User: A phenylalanine on a strand of formamidopyrimidine-DNA glycosylase, a bacterial DNA repair enzyme, lies at the site this nanobody is modelled against. Here are the sequences.

Target: MPELPEVETTIRGLSEVLMGEKIIDVKVRRASLRRPIPSDIQERLIGSTIISLSRRAKYGIIVNDRDDALIFHLGMSGRWKINPENFEKHDHFVLQTKNNFIVSLYDPRRFGSLDLVKKNQLLEWSYFRNIGPEPLTGNFNPEYLQKKLFSSSAPIKKILLDQKVVAGIGNIYACEALHQAKIHPQRPSKNLNFDEITSLVFSIKNILQKAIAEGGSTLKDYARPNGELGYFSTKFKVYGKEGEQCECGHTIERYTLGGRSTFLCSSCQK

Starting nanobody: DVQLQASGGGSVQAGGSLRLSCVASQNVVSKLIMGWYRQVPGSQRERVALIHRGRSAYAGSVEGRFTISRDNAKNSIYLQMNNLKPEDSAVYYCRAALYTAYWGQGTQVTVSS

Co-folded model of the target and the binder:
């Protein structure tokens, strides 16, 4: 569920309380998530000072003054809580700063991950090696995307979901960007002309920037417990809105494409 | 969109006290990370104090002298500044943040020796 905007806003929120702060306590309340939490994580983090926070694709990266990089992935249900009043069952990993601020990784489904690697090994880390360009940089542009699409018969939505082509885009933002660009998600990728590719690249950047500005997307049921809300879900044009009216007046449709629910307006998107 | 209104600045002698106030346009003080920052001309803004969910943090240079507090009913935060020093002279800004940051206009504090 968390895509690029949700991880970006998570990193920005964590930066407010962690940047430049000394870690004085680390609690590991469950030994594993998708995979084991590093057994030496307390030893490597306690006493260290956080010197940077950043994002790559759907990963958050927190670097301390010992050049250790704590890397998190939120999976389907993961989120960080800032200064929770109480720890719940699914608060699996807790950091406390010298200034007595607390952050906790909450993950009911445990599909997320925590890893600890040296900063100088990040580029060659196996989960990062083949990730494509960040969509909000100049390395993702119409000329680049044209080269990726020009010989592919795959549906354009499948190409946008491929992390080797472009980093951090998932089902929500693929559907929203294709709607804004007026492109049918099943279009064979090689059939997009350059004007359509230009519109799609603009729409991807615009949708992601807007989502970041709104704090990401929070589903109704997952937003209630602590008041840390992303409001972009109130701005969806198609995602999760099957049976509702598009702005053009036609009904939004849902179908399965590549095992994922796909939302579109077939009147707007050709 | 959150609007913040800061007030309470002024001139005092060293050793004096001032209380700054910041009122938010929406009911956000109990939810967002609220704080005070200050800026001396030619320098970057520095964080002075934060408050979030009953926890407070302070810059080392003001710890023990400044107290941040909030009043959720008035949608306000405060900065009580005691034992003021000339180096505390700055424009003070309130800030509300979680994913997007909102800034108040500054209020000038001038401490004369």
């Amino acid at each position: 569920m968390p895509e690029l905007p949700e991880v970006e806003t998570t990193i920005r929120g964590l930066s407010e309380v962690l940047m430049g702060e000394k870690i004085i306590d680390v609690k590991v309340r469950r030994a594993s998530l998708r995979r084991p939490i590093p057994s030496d994580i307390q030893e490597r983090l306690i006493g260290s000072t956080i010197i940077s926070l950043s994002r790559r694709a759907k990963y958050g990266i927190i670097v301390n003054d010992r050049d250790d990089a704590l890397i998190f992935h939120l999976g389907m249900s993961g989120r960080w809580k800032i200064n929770p009043e109480n720890f719940e069952k699914h608060d699996h990993f807790v950091l406390q700063t010298k200034n007595n601020f607390i952050v906790s990784l909450y993950d009911p489904r445990r599909f997320g991950s925590l890893d600890l690697v040296k900063k100088n090994q990040l580029l060659e880390w196996s989960y990062f090696r083949n990730i494509g360009p960040e969509p909000l940089t100049g390395n993702f542009n119409p000329e680049y995307l044209q080269k990726k699409l020009f010989s592919s018969s795959a549906p354009i939505k499948k190409i946008l979901l491929d992390q080797k082509v472009v980093a951090g885009i998932g089902n929500i933002y693929a559907c929203e960007a294709l709607h804004q660009a007026k492109i049918h998600p099943q279009r064979p990728s090689k059939n997009l002309n350059f004007d359509e590719i230009t519109s799609l690249v603009f729409s991807i950047k615009n949708i992601l920037q807007k989502a970041i500005a709104e704090g990401g997307s929070t589903l109704k049921d997952y937003a209630r417990p602590n008041g840390e809300l992303g409001y972009f879900s109130t701005k969806f044009k198609v995602y999760g809105k099957e049976g509702e009216q598009c702005e053009c007046g036609h009904t939004i449709e849902r179908y399965t494409l590549g095992g994922r629910s796909t939302f579109l307006c077939s009147s707007c998107q050709k | 969109d959150v609007q913040l209104q800061a007030s309470g600045g002024g001139s005092v002698q060293a050793g004096g006290s001032l209380r700054l106030s910041c009122v938010a346009s929406q009911n956000v003080v109990s939810k967002l990370i609220m704080g005070w920052y200050r800026q001396v001309p030619g320098s970057q803004r520095e964080r002075v104090a934060l408050i979030h969910r009953g926890r407070s943090a302070y810059a080392g240079s003001v710890e023990g002298r400044f107290t941040i507090s909030r009043d959720n009913a008035k949608n306000s935060i405060y900065l009580q500044m005691n034992n003021l020093k000339p180096e505390d002279s700055a424009v003070y800004y309130c800030r509300a943040a979680l994913y997007t940051a909102y800034w108040g206009q500054g209020t000038q504090v001038t401490v004369s020796s």

Expert: That is the target's F101, flanked by I82 and N83, with E16 on a nearby helix. Numbering is sequential along each chain, with no antibody scheme. Every structure and outcome here is computed, and none is measured. Each candidate is compared with the baseline, the best design so far.

User: The first candidate is L50A/R55T/A57P in CDR2. All three original residues contact target F101, and R55 also hydrogen-bonds to N100. Is binding tightened or loosened?

Expert: Greatly loosened, the prediction suggests, with no reliable placement for the nanobody. Shortening L50 and R55 probably uncovers F101, and proline may strain the backbone.

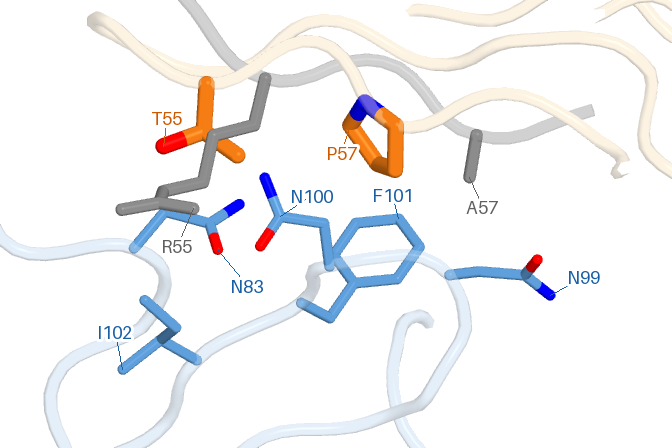
R55T and A57P near target N100 and F101, with old side chains gray, new ones orange and target residues blue. These views use one predicted model apiece and draw its polar contacts as dashes; a bond that most other predictions lack is treated as absent in the text.

User: H52 rests on target I82 and F101 and hydrogen-bonds to N83, while R53 hardly reaches the target. Is it true that H52L/R53S would leave binding unaffected?

Expert: No, predicted binding drops. L52 keeps only I82, and S53 has no stable contact. The nanobody shifts, and R55 loses its F101 packing and a hydrogen bond to N100. Leucine may replace the flat ring poorly.

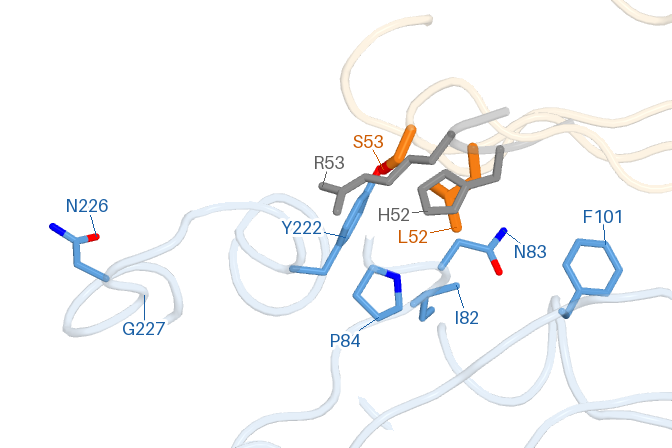
H52L and R53S beside target I82, N83 and F101.

User: Besides R53, take R95, salt-bridged to target E16, and Y99, lying against T9 and G215. Does R53M/R95K/Y99Q compromise binding?

Expert: No, it roughly matches the baseline in the prediction, so the baseline stays. In a shifted pose, M53 meets target N83 and E85, K95 keeps the salt bridge, and Q99 hydrogen-bonds to the E214 backbone. The new contacts may offset the lost ones.

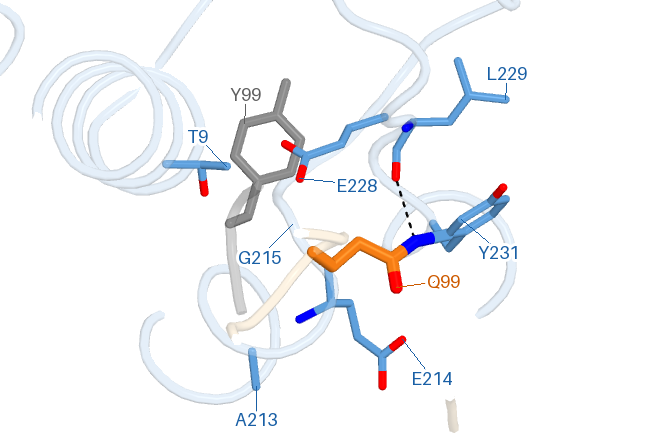
Y99Q among target T9, E214, G215 and Y231.

User: K31 in CDR1 has no lasting contact, while H52 touches target I82, N83 and F101. Does K31R/H52G tighten or loosen binding?

Expert: It looks much looser, and no dependable complex is predicted. Glycine removes the ring and adds flexibility, a likelier cause than the conservative K31R.

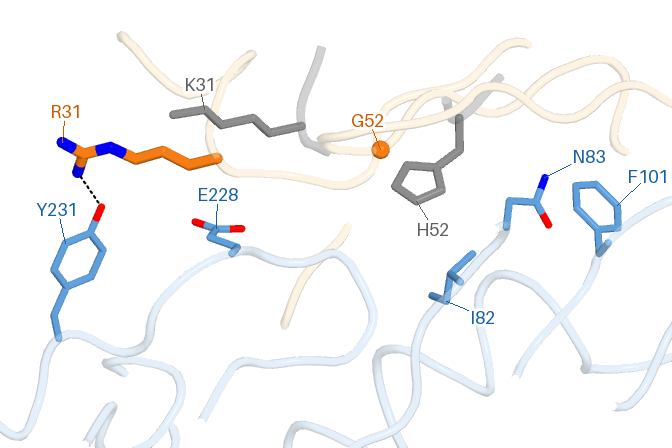
H52G and K31R with target I82, N83 and F101.

User: A57 sits against target N99 and F101, A97 against E16, and L98 against E228. Would A57V/A97K/L98H leave binding unaffected?

Expert: No, predicted binding falls sharply. V57 keeps its partners, but K97 only grazes E16 and H98 loses steady contact. The pose moves, parting L50 from F101 and costing R55 a hydrogen bond. Extra bulk at 57 or 97 may displace the nanobody.

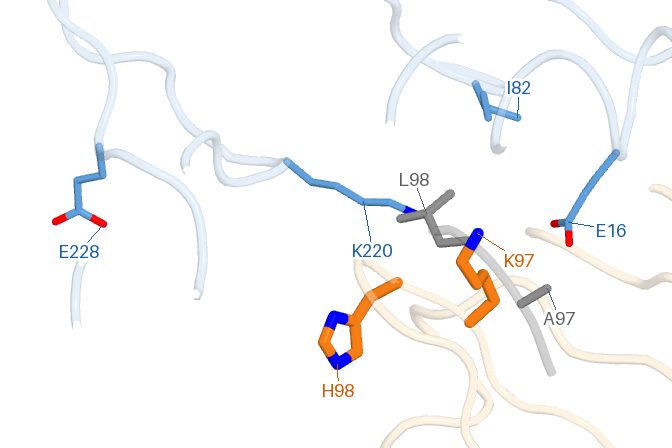
L98H and A97K near target E16 and E228.

User: I33 and R95 both contact target E16, and Y58 brushes target N99. Does I33E/Y58L/R95K compromise binding?

Expert: Yes, severely in the model, which finds no convincing pose. R95K appears in an earlier candidate that holds level, so suspicion falls more on E33, whose negative charge could repel E16.

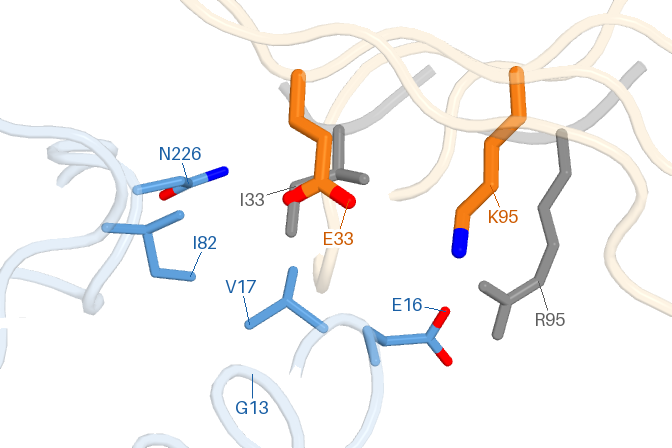
I33E and R95K near target E16 and V17.

User: H52, R55 and A57 all border target F101. With H52L/R55Y/A57L, is binding tightened or loosened?

Expert: Loosened a great deal, by the look of the prediction, and the docking is uncertain. Tyrosine probably cannot reproduce arginine's hydrogen bonds to target N100, and L57 may crowd the patch.

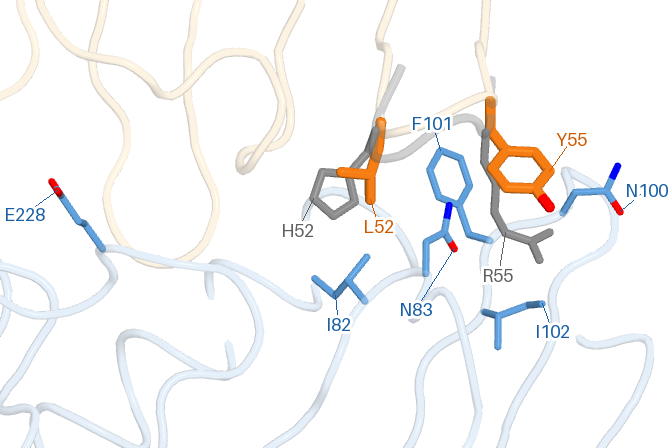
R55Y and H52L around target I82, N100 and F101.

User: L50 touches target F101, and Y99 touches T9 and G215. Is it true that L50V/Y99M would make no difference?

Expert: No, binding is expected to drop steeply, with no trustworthy pose. The shorter valine may fall short of F101, though losing the tyrosine ring could also contribute.

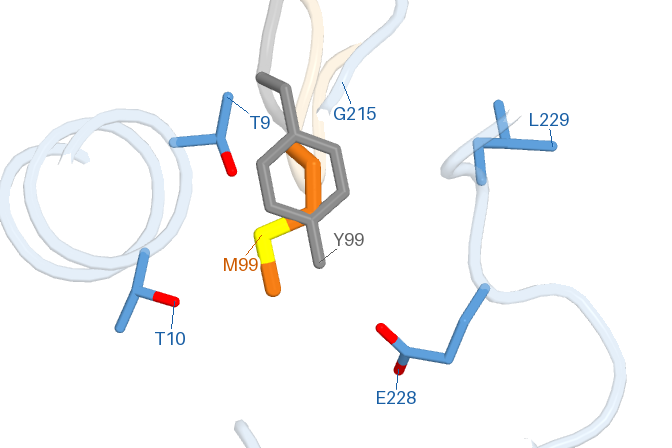
Y99M beside target T9, T10 and G215.

User: I33 and R95 meet target E16, while R53 skims I82, N83 and N226. Does I33Y/R53F/R95P compromise binding?

Expert: Yes, heavily, and the prediction settles on no clear arrangement. Proline cannot form the salt bridge and may distort the base of CDR3, while the new rings may not fit.

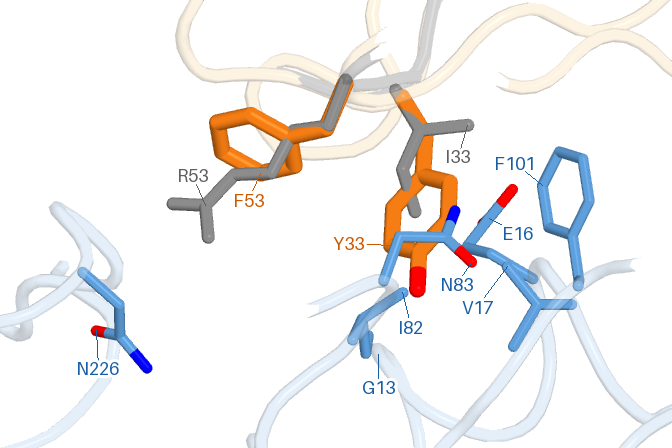
I33Y and R53F laid onto the earlier pose, near target E16, I82 and N83.

User: H52 contacts target I82, N83 and F101, and T100 in CDR3 only grazes A213. Does H52F/T100R tighten or loosen binding?

Expert: It tightens predicted binding, and both mutations enter the baseline. F52 packs against I82 and F101 and hydrogen-bonds to N83 through its backbone, while R100 still only grazes A213. A nonpolar ring plausibly suits those hydrophobic neighbours, though neither mutation is tried alone.

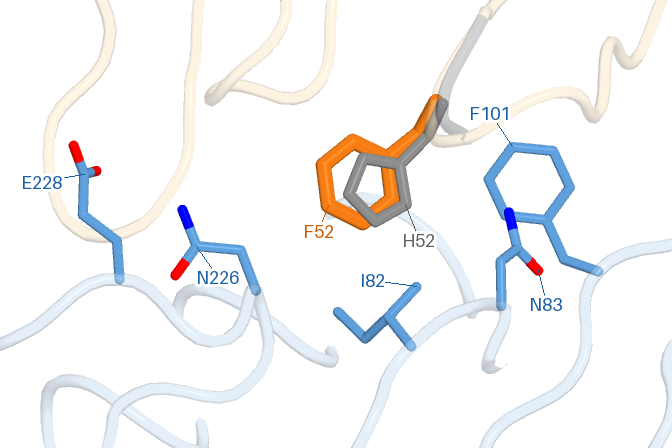
H52F beside target I82, N83 and F101.

User: R55 hydrogen-bonds to target N100 and lies along N83, F101 and I102; Y99 meets T9 and G215. Would R55Y/Y99F leave binding unaffected?

Expert: No, the model shows a large drop and no credible pose. Y99F removes only a hydroxyl, so losing the arginine's reach and hydrogen bonds seems the likelier cause.

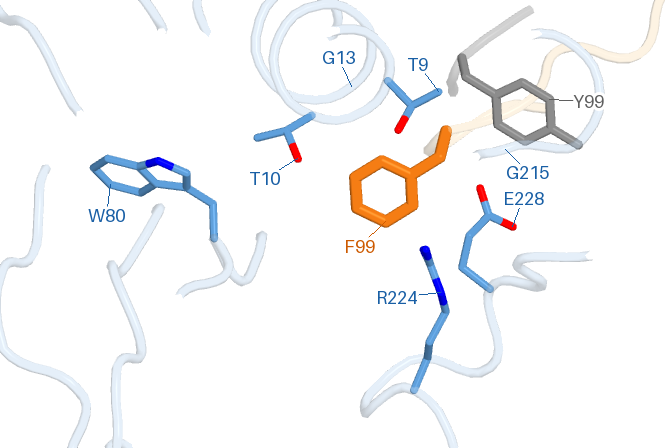
Y99F near target T9, G215 and E228.

User: At those same positions, does R55S/Y99Q compromise binding?

Expert: Yes, the predicted loss is large. S55 hydrogen-bonds to target N83 and the N100 backbone and touches F101, while Q99 rests on E214 and G215. However, F52 and A57 both leave F101, which suggests that the long arginine helps seat CDR2.

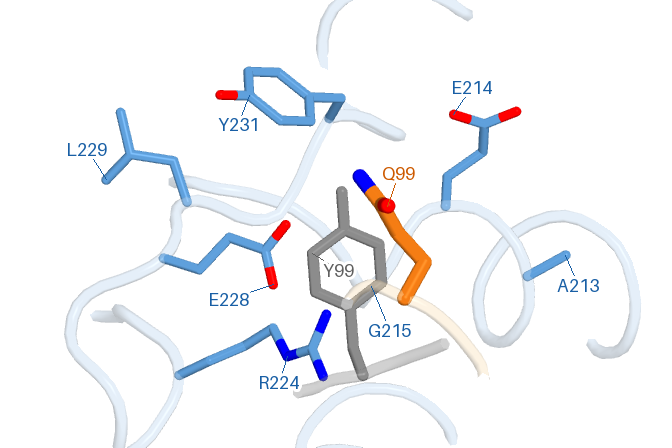
Y99Q near target E214 and G215, with the old binder laid onto the new pose.

User: F52 covers target I82 and F101, R95 pairs with E16, and L98 now shares a backbone hydrogen bond with G13. With F52Y/R95W/L98D, is binding tightened or loosened?

Expert: Much loosened, as modelled, with no secure placement. Tryptophan gives up the charge pairing, and aspartate brings negative charge toward target E16 and E228. Either could contribute, as could the added hydroxyl at 52.

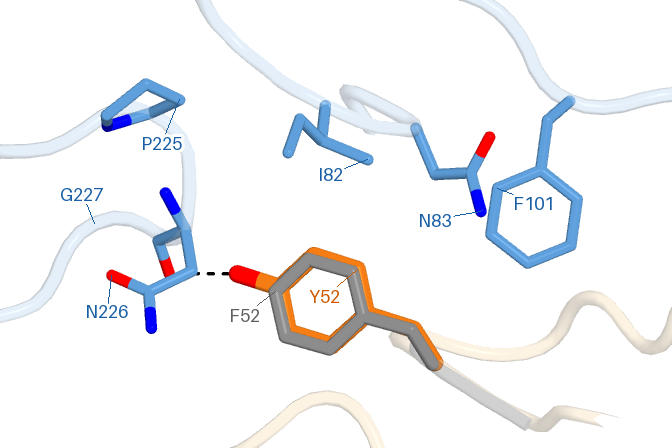
F52Y beside target I82, F101 and N226.

User: R53 now hydrogen-bonds to the backbones of target I82 and N226, A97 touches E16, and L98 bonds to G13. Is it true that R53K/A97G/L98F would leave binding unaffected?

Expert: No, predicted binding rises, and all three join the baseline. F98 packs against target G13, L14 and I82, and its backbone bonds to E228. K53 rests on N83, and G97 barely reaches E228. Elsewhere, I33 moves from E16 to I82, Y37 meets E16, and R95 loses its salt bridge. The ring probably fills a hydrophobic space, perhaps with glycine making room.

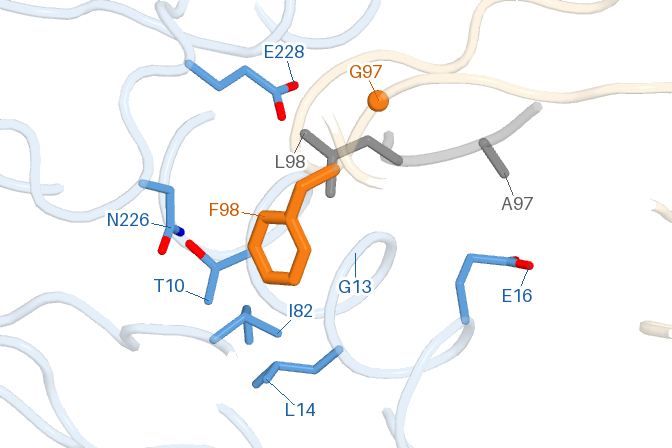
L98F and A97G among target G13, L14, E16 and I82.

User: F52 still covers target I82 and F101. R100 now forms a salt bridge with E214 and hydrogen-bonds to the A213 backbone. Does F52M/R100Y compromise binding?

Expert: Yes, it is predicted to weaken it. M52 keeps F101 but leaves I82. Y100 lies against A213 and E214 without the salt bridge or the bond to A213. Lost ring packing and lost charge are both plausible causes.

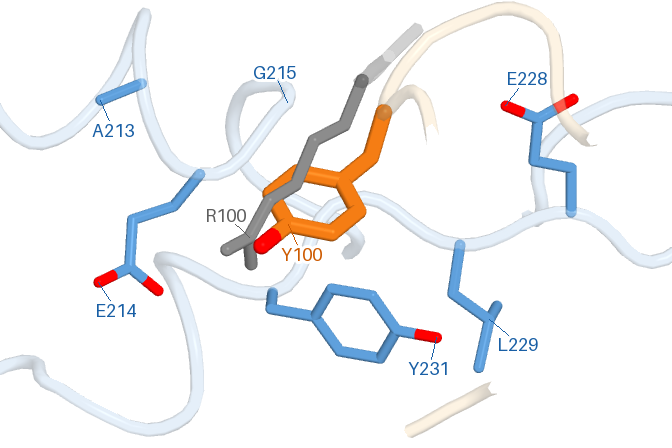
R100Y near target A213, E214 and E228.

User: F52 lies on target I82 and F101, K53 on N83, and F98 on G13, L14 and I82. Does F52Y/K53R/F98L tighten or loosen binding?

Expert: It loosens it, going by the model. Y52 bonds to the N226 backbone but leaves F101, R53 stays on N83, and L98 loses L14 and I82. R95 regains its salt bridge, which apparently cannot make up for the lost hydrophobic packing.

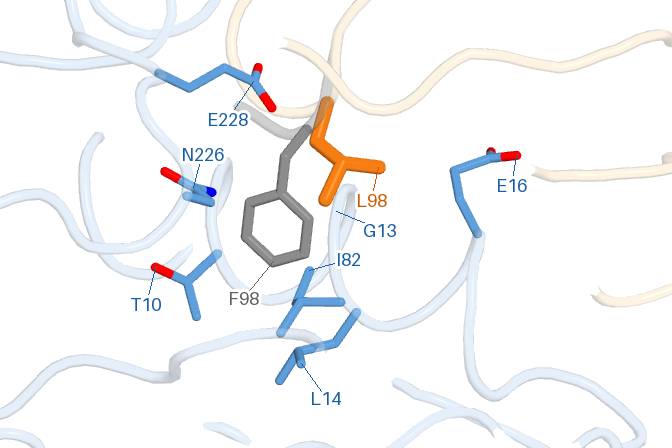
F98L near target G13, L14 and I82.

User: I51 just brushes target F101, F98 sits against G13, L14 and I82, and Y99 spans T9, T10, G215 and E228. Would I51L/F98R/Y99E leave binding unaffected?

Expert: No, computed binding drops sharply. L51 has no consistent contact. R98 forms a salt bridge with target E228 but sits near the like-charged R224, which pairs with E99. I33 and Y37 lose their packing too. Charge pairs seem a poor exchange for the aromatic rings.

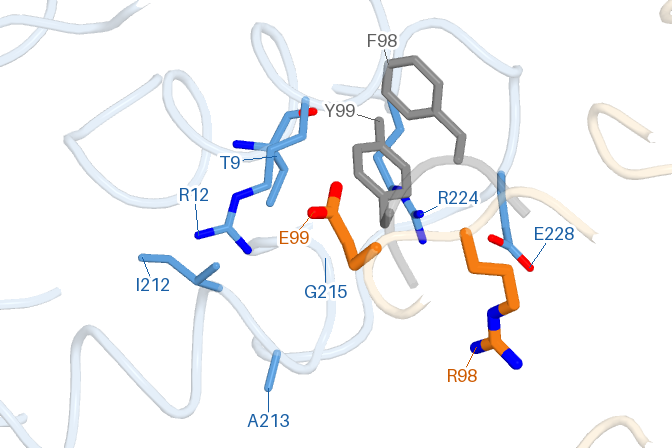
Y99E and F98R near target R224 and E228, with the old binder laid onto the new pose.

User: Which design comes out best?

Expert: The one carrying H52F/R53K/A97G/L98F/T100R. Its predicted binding is far better than the start's, and its interface is modelled with confidence.

Final nanobody: DVQLQASGGGSVQAGGSLRLSCVASQNVVSKLIMGWYRQVPGSQRERVALIFKGRSAYAGSVEGRFTISRDNAKNSIYLQMNNLKPEDSAVYYCRAGFYRAYWGQGTQVTVSS

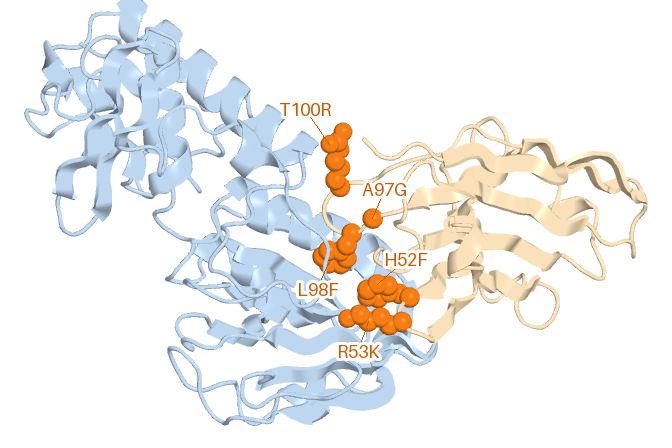
The whole final complex, with the target pale blue, the binder pale orange and the changed side chains as orange spheres.

User: What does this target want from a binder?

Expert: The predictions favor nonpolar cover for target F101 and I82: leucine at binder position 50, phenylalanine at 52 and a small alanine at 57. They favor arginine at 55, reaching target N100, and every candidate replacing it fares far worse.

In CDR3, they favor phenylalanine at 98 against target G13, L14 and I82, next to glycine at 97. Y99 lies by target T9 and T10, R100 pairs with E214, and the backbone from 98 to 100 hydrogen-bonds to E228. Framework Y37 and R47 supply polar contacts to target E16 and E21, whereas the R95 salt bridge appears dispensable.

They disfavor replacing R55, shortening L50, enlarging A57, swapping F52 for tyrosine or methionine, and putting charge at 33 or 98. Because the mutations come in groups, each single-position preference remains an inference.